The target is the transcriptional antiterminator Rof from the Bacteroidota/Chlorobiota group.

Target sequence: MTDYTPIACDFHDRLESWAVRREAVEVLWRAPEAEHAARTTIEDVFAKDGADWVRLGTGETVRADALVSVGGVPLAKAC

Starting minibinder sequence: SRLLRKAFKLFRNMIQNPGSEDAAEEFILELAEVVRASPAAARRFRGLVQMVLDNSEEIRRVHRRYADRIERVFNQ

Every structure and binding outcome here is a computed prediction, untested by experiment.

## Variant 1: position 16

Is predicted binding preserved, improved, or reduced following Gln16Glu in the binder's helix 1?

Preserved. The binder's Gln16 only grazes target Arg22, whereas glutamate forms a salt bridge with it. However, binder Arg12 now lies near that same positive residue, and the repulsion may offset the gain. The starting design remains the reference, the best so far.

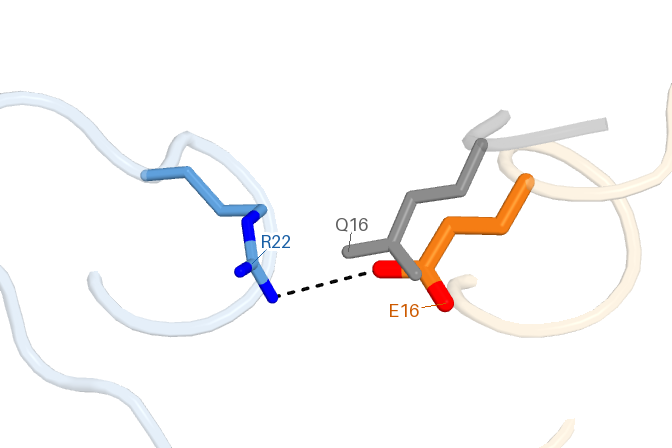
Gln16Glu beside target Arg22, with the old side chain gray, the new one orange and the target blue. These views use one predicted model apiece and draw its polar contacts as dashes; the discussion ignores those that don't recur across predictions.

## Variant 2: positions 5 and 8

Is the Arg5Gln + Phe8Arg variant predicted to bind more strongly than the reference?

Yes, stronger. In helix 1, Arg5 rests against target His12 and pairs with target Asp52, while Gln5 merely brushes target Ala47. Arg8 keeps the phenylalanine's contact with target Glu16 and adds His12. Elsewhere, binder Ile15, Gln16 and Leu48 gain contacts, and binder Arg44 loses its salt bridge to target Asp10. This comparison cannot divide the credit, and both swaps enter the new reference.

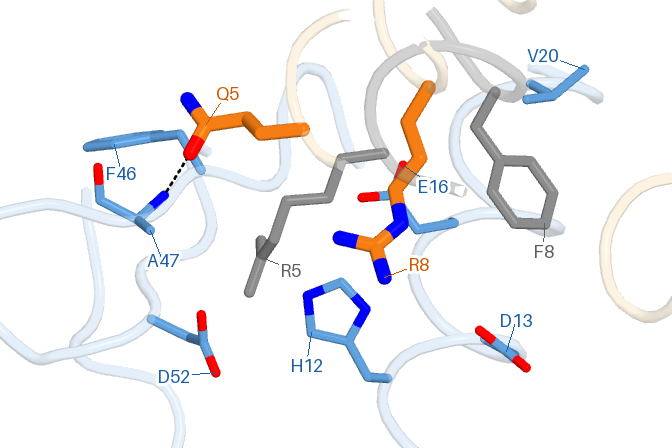
Arg5Gln + Phe8Arg, with target residues including His12, Glu16, Ala47 and Asp52.

## Variant 3: position 51

Imagine a binder that differs from the reference only by Met51Ser in helix 3. How would its predicted affinity compare?

Much lower. Methionine lies across target Asp13, Arg14 and Ser17, and with serine no reliable complex is predicted. A short, polar side chain probably cannot cover that stretch of target helix, so Met51 stays.

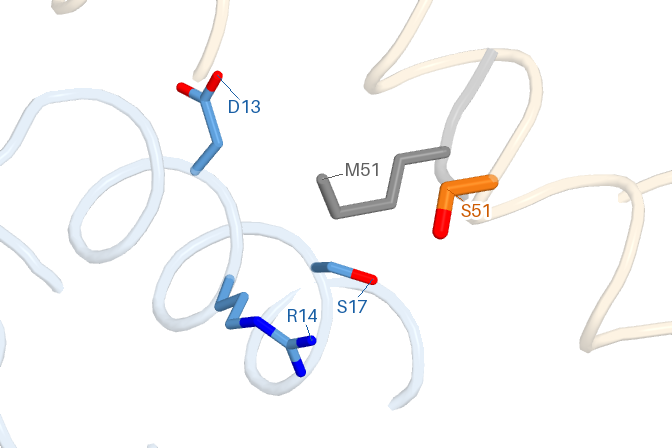
Met51Ser with target Asp13, Arg14 and Ser17.

## Variant 4: position 55

Does Asn55Trp in helix 3 preserve, improve, or reduce modelled binding?

It reduces it sharply. Asn55 sits against target Arg21, but the tryptophan variant cannot be placed on the target with any certainty. The large ring may be too bulky for this spot, and asparagine is kept.

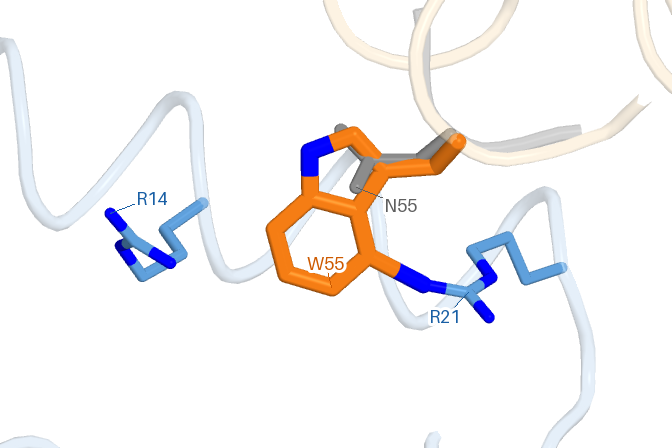
Asn55Trp with target Arg14 and Arg21.

## Variant 5: position 52

Is the Val52Ile variant expected to be a stronger binder than the reference?

No, weaker. Val52 in helix 3 fits against target Ser17 and Val20, and isoleucine leaves the binding arrangement uncertain. Both are hydrophobic and branched, differing by a single carbon, which suggests that space here is tight. Valine stays.

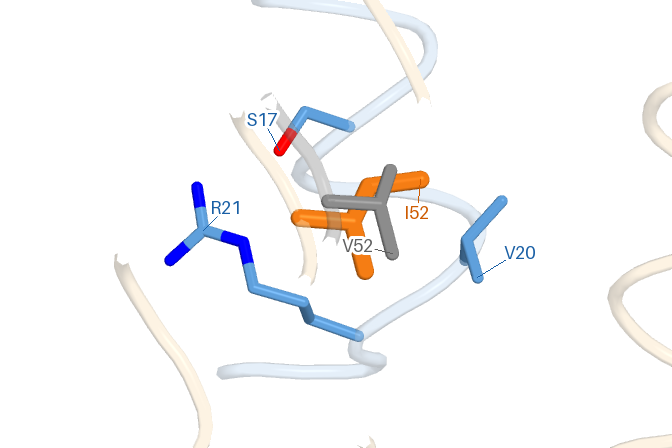
Val52Ile with target Ser17, Val20 and Arg21.

## Variant 6: position 44

Suppose the only change to the reference is Arg44Leu in helix 3. How would the computed affinity compare?

Far lower. Binder Arg44 touches target Cys9 and forms a salt bridge with target Asp13. Leucine offers neither a charge nor side-chain hydrogen bonds, which may be why no dependable complex emerges. Arginine is retained.

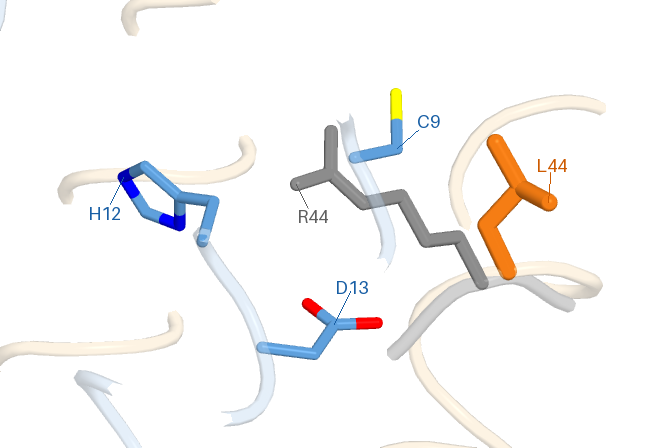
Arg44Leu laid onto the reference's pose, with target Cys9, His12 and Asp13.

## Variant 7: position 59

Is predicted binding preserved, improved, or reduced following Ile59Lys in helix 4?

Greatly reduced. Ile59 leans on target Arg21, whereas the lysine variant has no convincing placement. Exchanging a nonpolar contact for a positive charge beside an arginine plausibly brings repulsion. The reference is unchanged.

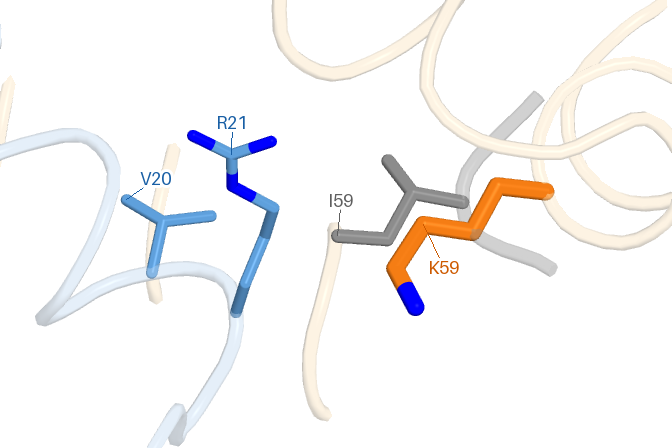
Ile59Lys with target Val20 and Arg21.

## Variant 8: position 8

Is the Arg8Phe variant modelled as a stronger binder than the reference?

Yes, stronger. Arg8 contacts target His12 and Glu16, and the restored phenylalanine only Glu16. Meanwhile, binder Arg44 gains a hydrogen bond to target His12 and packing against Asp13. A flat ring may fit this surface better than a flexible, charged chain.

This becomes the reference. It differs from the start only by Arg5Gln, so that swap is favorable by itself.

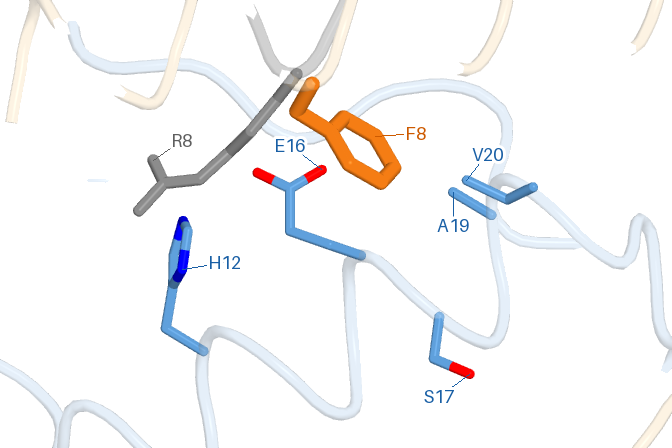
Arg8Phe with target residues including His12, Glu16 and Val20.

## Variant 9: positions 12 and 44

Picture the reference carrying Arg12Tyr + Arg44Tyr, in helices 1 and 3. How would its predicted affinity compare?

Much lower. Binder Arg12 pairs with target Asp44 and covers Ala19 and Val20, while binder Arg44 engages target Cys9, His12 and Asp13. With the tyrosines, no trustworthy complex is predicted. Losing both salt bridges is a likely cause, though neither swap's share can be determined. Both arginines stay.

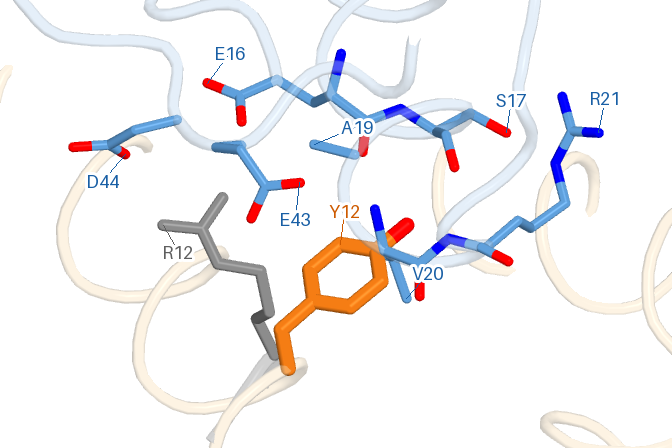
Arg12Tyr laid onto the reference's pose, with target residues including Ala19, Val20 and Asp44.

## Variant 10: position 48

Does Leu48Phe in helix 3 preserve, improve, or reduce computed binding?

It improves it greatly. Phenylalanine meets the same target residues as leucine: Asp13, Glu16 and Ser17. Its broader ring probably fills the space more completely, since even acidic residues offer carbon atoms to pack against. Binder Phe8 also reaches target Asp13, and binder Gln16 gains a hydrogen bond to the backbone of target Ala19. This variant becomes the reference.

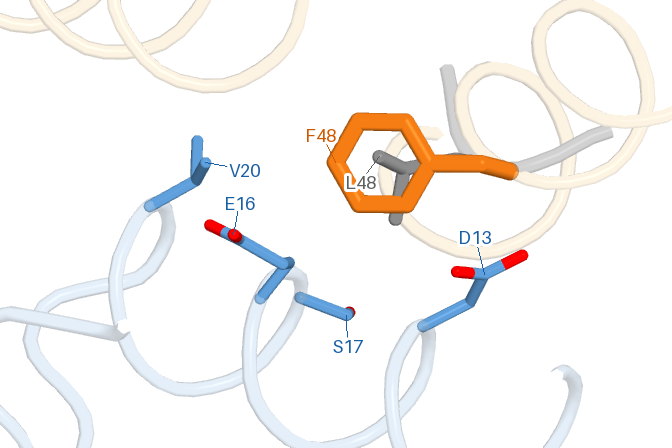
Leu48Phe with target Asp13, Glu16, Ser17 and Val20.

## Variant 11: position 59

Is the Ile59Val variant predicted to be a stronger binder than the reference?

No, about equivalent. Isoleucine touches target Val20 and Arg21, while the shorter valine reaches only Arg21, and binder Met51 loses contact with target Ser17. Alongside the lysine result, this suggests that nonpolar character matters more here than exact size. The reference keeps Ile59.

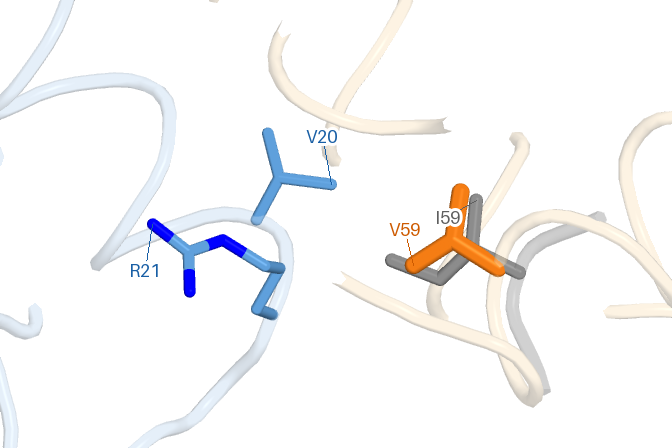
Ile59Val with target Val20 and Arg21.

## Variant 12: position 44

Imagine a version that differs from the reference only by Arg44His. How would its modelled affinity compare?

Lower. Histidine hydrogen-bonds to target Asp13 but gives up the arginine's salt bridge there and its contact with target Cys9. Binder Phe8 and Met51 also lose some packing. Keeping a polar link to Asp13 may explain why the penalty is milder than with leucine. Arg44 stays.

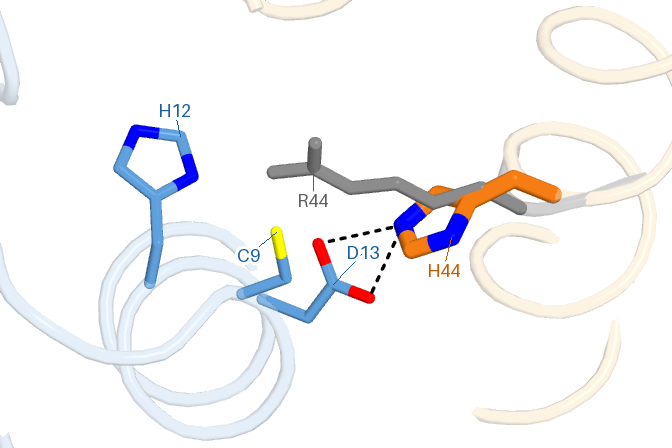
Arg44His with target Cys9, His12 and Asp13.

## Variant 13: positions 9 and 12

Is predicted binding preserved, improved, or reduced following Lys9Arg + Arg12Glu in helix 1?

Severely reduced. Binder Lys9 and Arg12 both pair with target Asp44. Lys9 also bonds to the backbone of target Val45, and Arg12 forms a salt bridge with target Glu16. After the swaps, Arg9 makes no lasting contact and Glu12 retains only packing against target Val20. A negative charge among these acids is probably unfavorable, but either swap could contribute. Neither is kept.

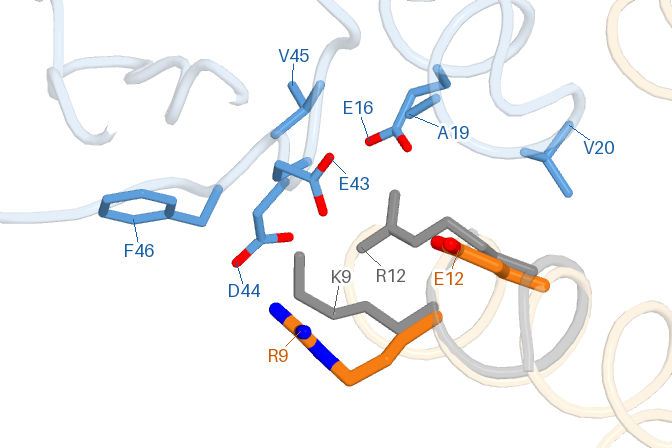
Lys9Arg + Arg12Glu with target residues including Glu16, Val20, Asp44 and Val45.

## Variant 14: positions 8 and 44

Is the Phe8Ile + Arg44Lys variant expected to bind more strongly than the reference?

No, far weaker. Phe8 spans target His12, Asp13 and Glu16, whereas isoleucine reaches only Glu16. Lys44 holds neither of the arginine's target partners, Cys9 and Asp13, and binder Met51 loses packing too. Positive charge alone may not suffice at position 44, although the effects of the swaps cannot be separated. Both are dropped.

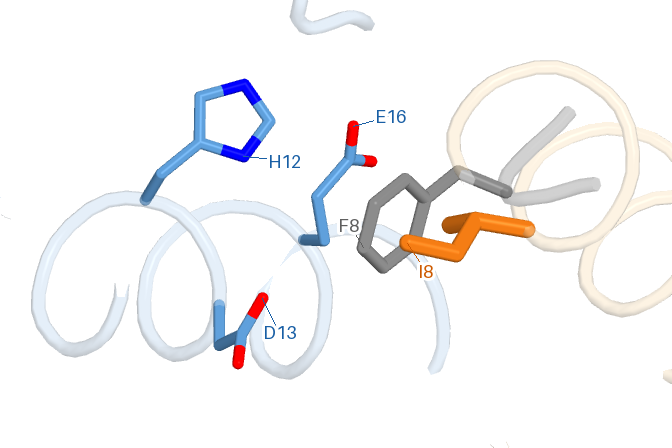
Phe8Ile with target His12, Asp13 and Glu16.

## Variant 15: positions 8 and 51

Suppose the reference receives Phe8Leu + Met51Asn. How would its computed affinity compare?

Far lower. Leucine keeps the contact with target Glu16 but loses His12 and Asp13. Asparagine only skims target Ser17, where methionine covers Asp13, Arg14 and Ser17, and binder Arg44 slips off target Cys9. Together, the smaller side chains appear to leave the target helix poorly covered. The reference stands.

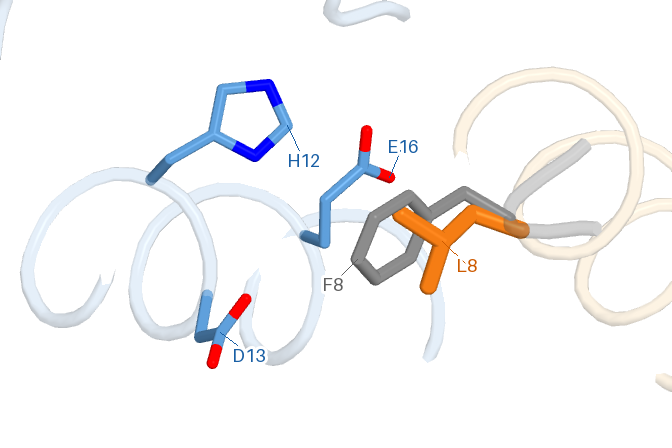
Phe8Leu with target His12, Asp13 and Glu16.

## Variant 16: position 48

Does Phe48Asp preserve, improve, or reduce modelled binding?

It reduces it heavily. The ring's contacts with target Asp13 and Glu16 vanish, and the binder shifts, with aspartate hydrogen-bonding to target Ser17 and pairing with Arg21. The start of binder helix 1 gains contacts, but its Phe8, Arg12 and Ile15 lose packing. Target Asp13 and Glu16 probably repel the new acid, and the added polar bonds do not appear to compensate. Phe48 stays.

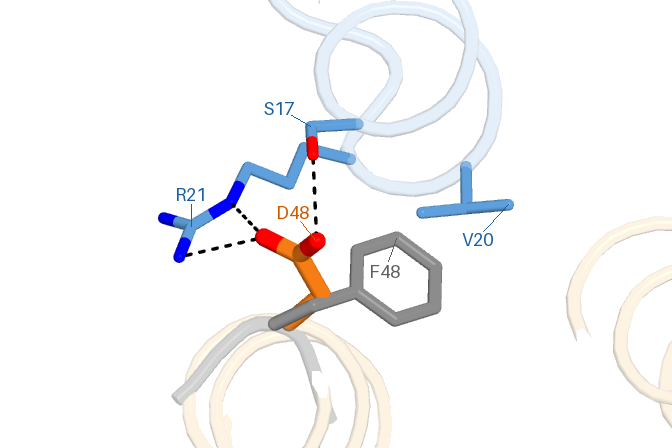
Phe48Asp with target Ser17, Val20 and Arg21, the old binder laid onto the new pose.

## Variant 17: positions 15 and 52

Is the Ile15Glu + Val52Arg variant predicted to be a stronger binder than the reference?

No, much weaker. Ile15 in helix 1 rests on target Val20, and Val52 in helix 3 on target Ser17. With both replaced, the binder has no well-defined position on the target. Burying charges at these close contacts is probably costly, though neither swap can be blamed alone. Neither is carried forward.

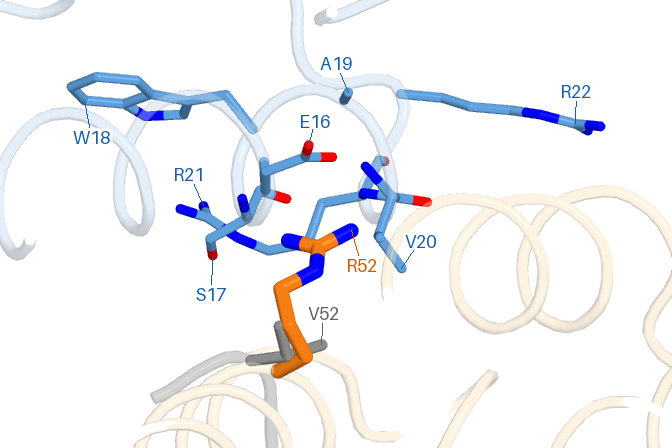
Val52Arg laid onto the reference's pose, with target residues including Ser17, Val20 and Arg21.

## Variant 18: positions 44 and 55

Imagine the reference altered only by Arg44His + Asn55Glu, both in helix 3. How would its predicted affinity compare?

Lower. Where Asn55 simply touches target Arg21, glutamate forms salt bridges with target Arg14 and Arg21. Histidine again keeps just a hydrogen bond to target Asp13, and binder Phe8 and Met51 lose packing. The outcome resembles that of Arg44His alone, so the new bridges do not seem to repair the loss. The reference is retained.

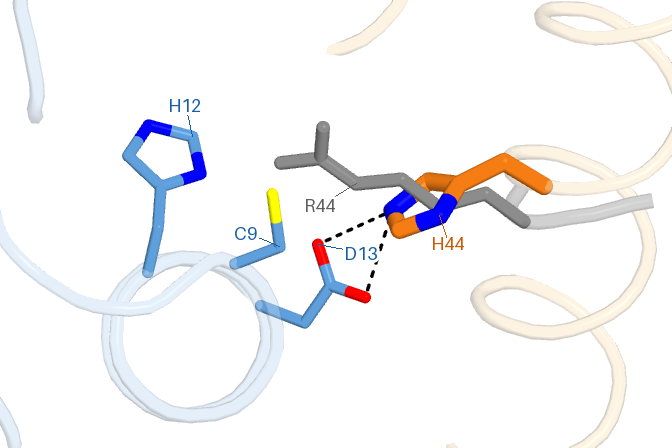
Arg44His with target Cys9, His12 and Asp13.

## The resulting design

The best design overall is variant 10, which carries Arg5Gln + Leu48Phe relative to the start. It is predicted to bind far better than the starting design, and its interface is modelled with confidence.

Final sequence: SRLLQKAFKLFRNMIQNPGSEDAAEEFILELAEVVRASPAAARRFRGFVQMVLDNSEEIRRVHRRYADRIERVFNQ

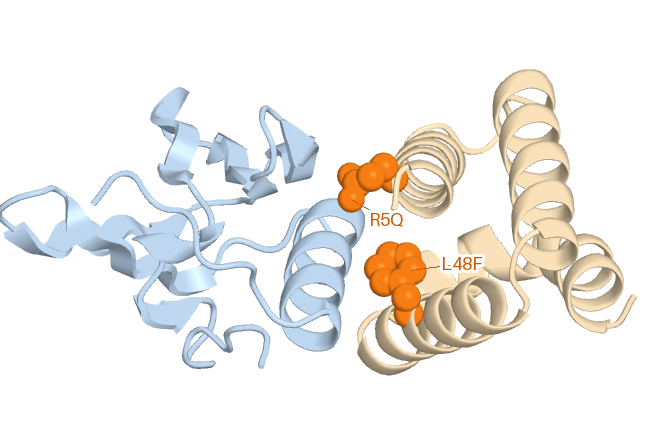
The whole final complex, with the target pale blue, the binder pale orange and the side chains that differ from the start as orange spheres.

## What this target wants from a binder

The predictions favor broad packing along the target helix that runs from Cys9 to Arg21. Phenylalanine is the best residue tried at binder positions 8 and 48, and the long, nonpolar Met51 extends the coverage. Around target Ser17, Val20 and Arg21, the favored binder has hydrophobic Phe11 and Ile15, a compact Val52, a modest Asn55, and isoleucine or valine at 59.

They also favor positive side chains that reach specific acids: binder Arg44 for target Asp13, and binder Lys9 and Arg12 for target Asp44, with Arg12 also meeting target Glu16. The evidence for positions 9 and 12 comes only from combined swaps. Not every salt bridge helps, since glutamine outperforms arginine at binder position 5 and matches glutamate at 16.

The predictions argue against an acid at binder position 48, a small polar residue at 51, extra bulk at 52, tryptophan at 55, lysine at 59, charges at 15 and 52 together, and any of the tested replacements for Arg44.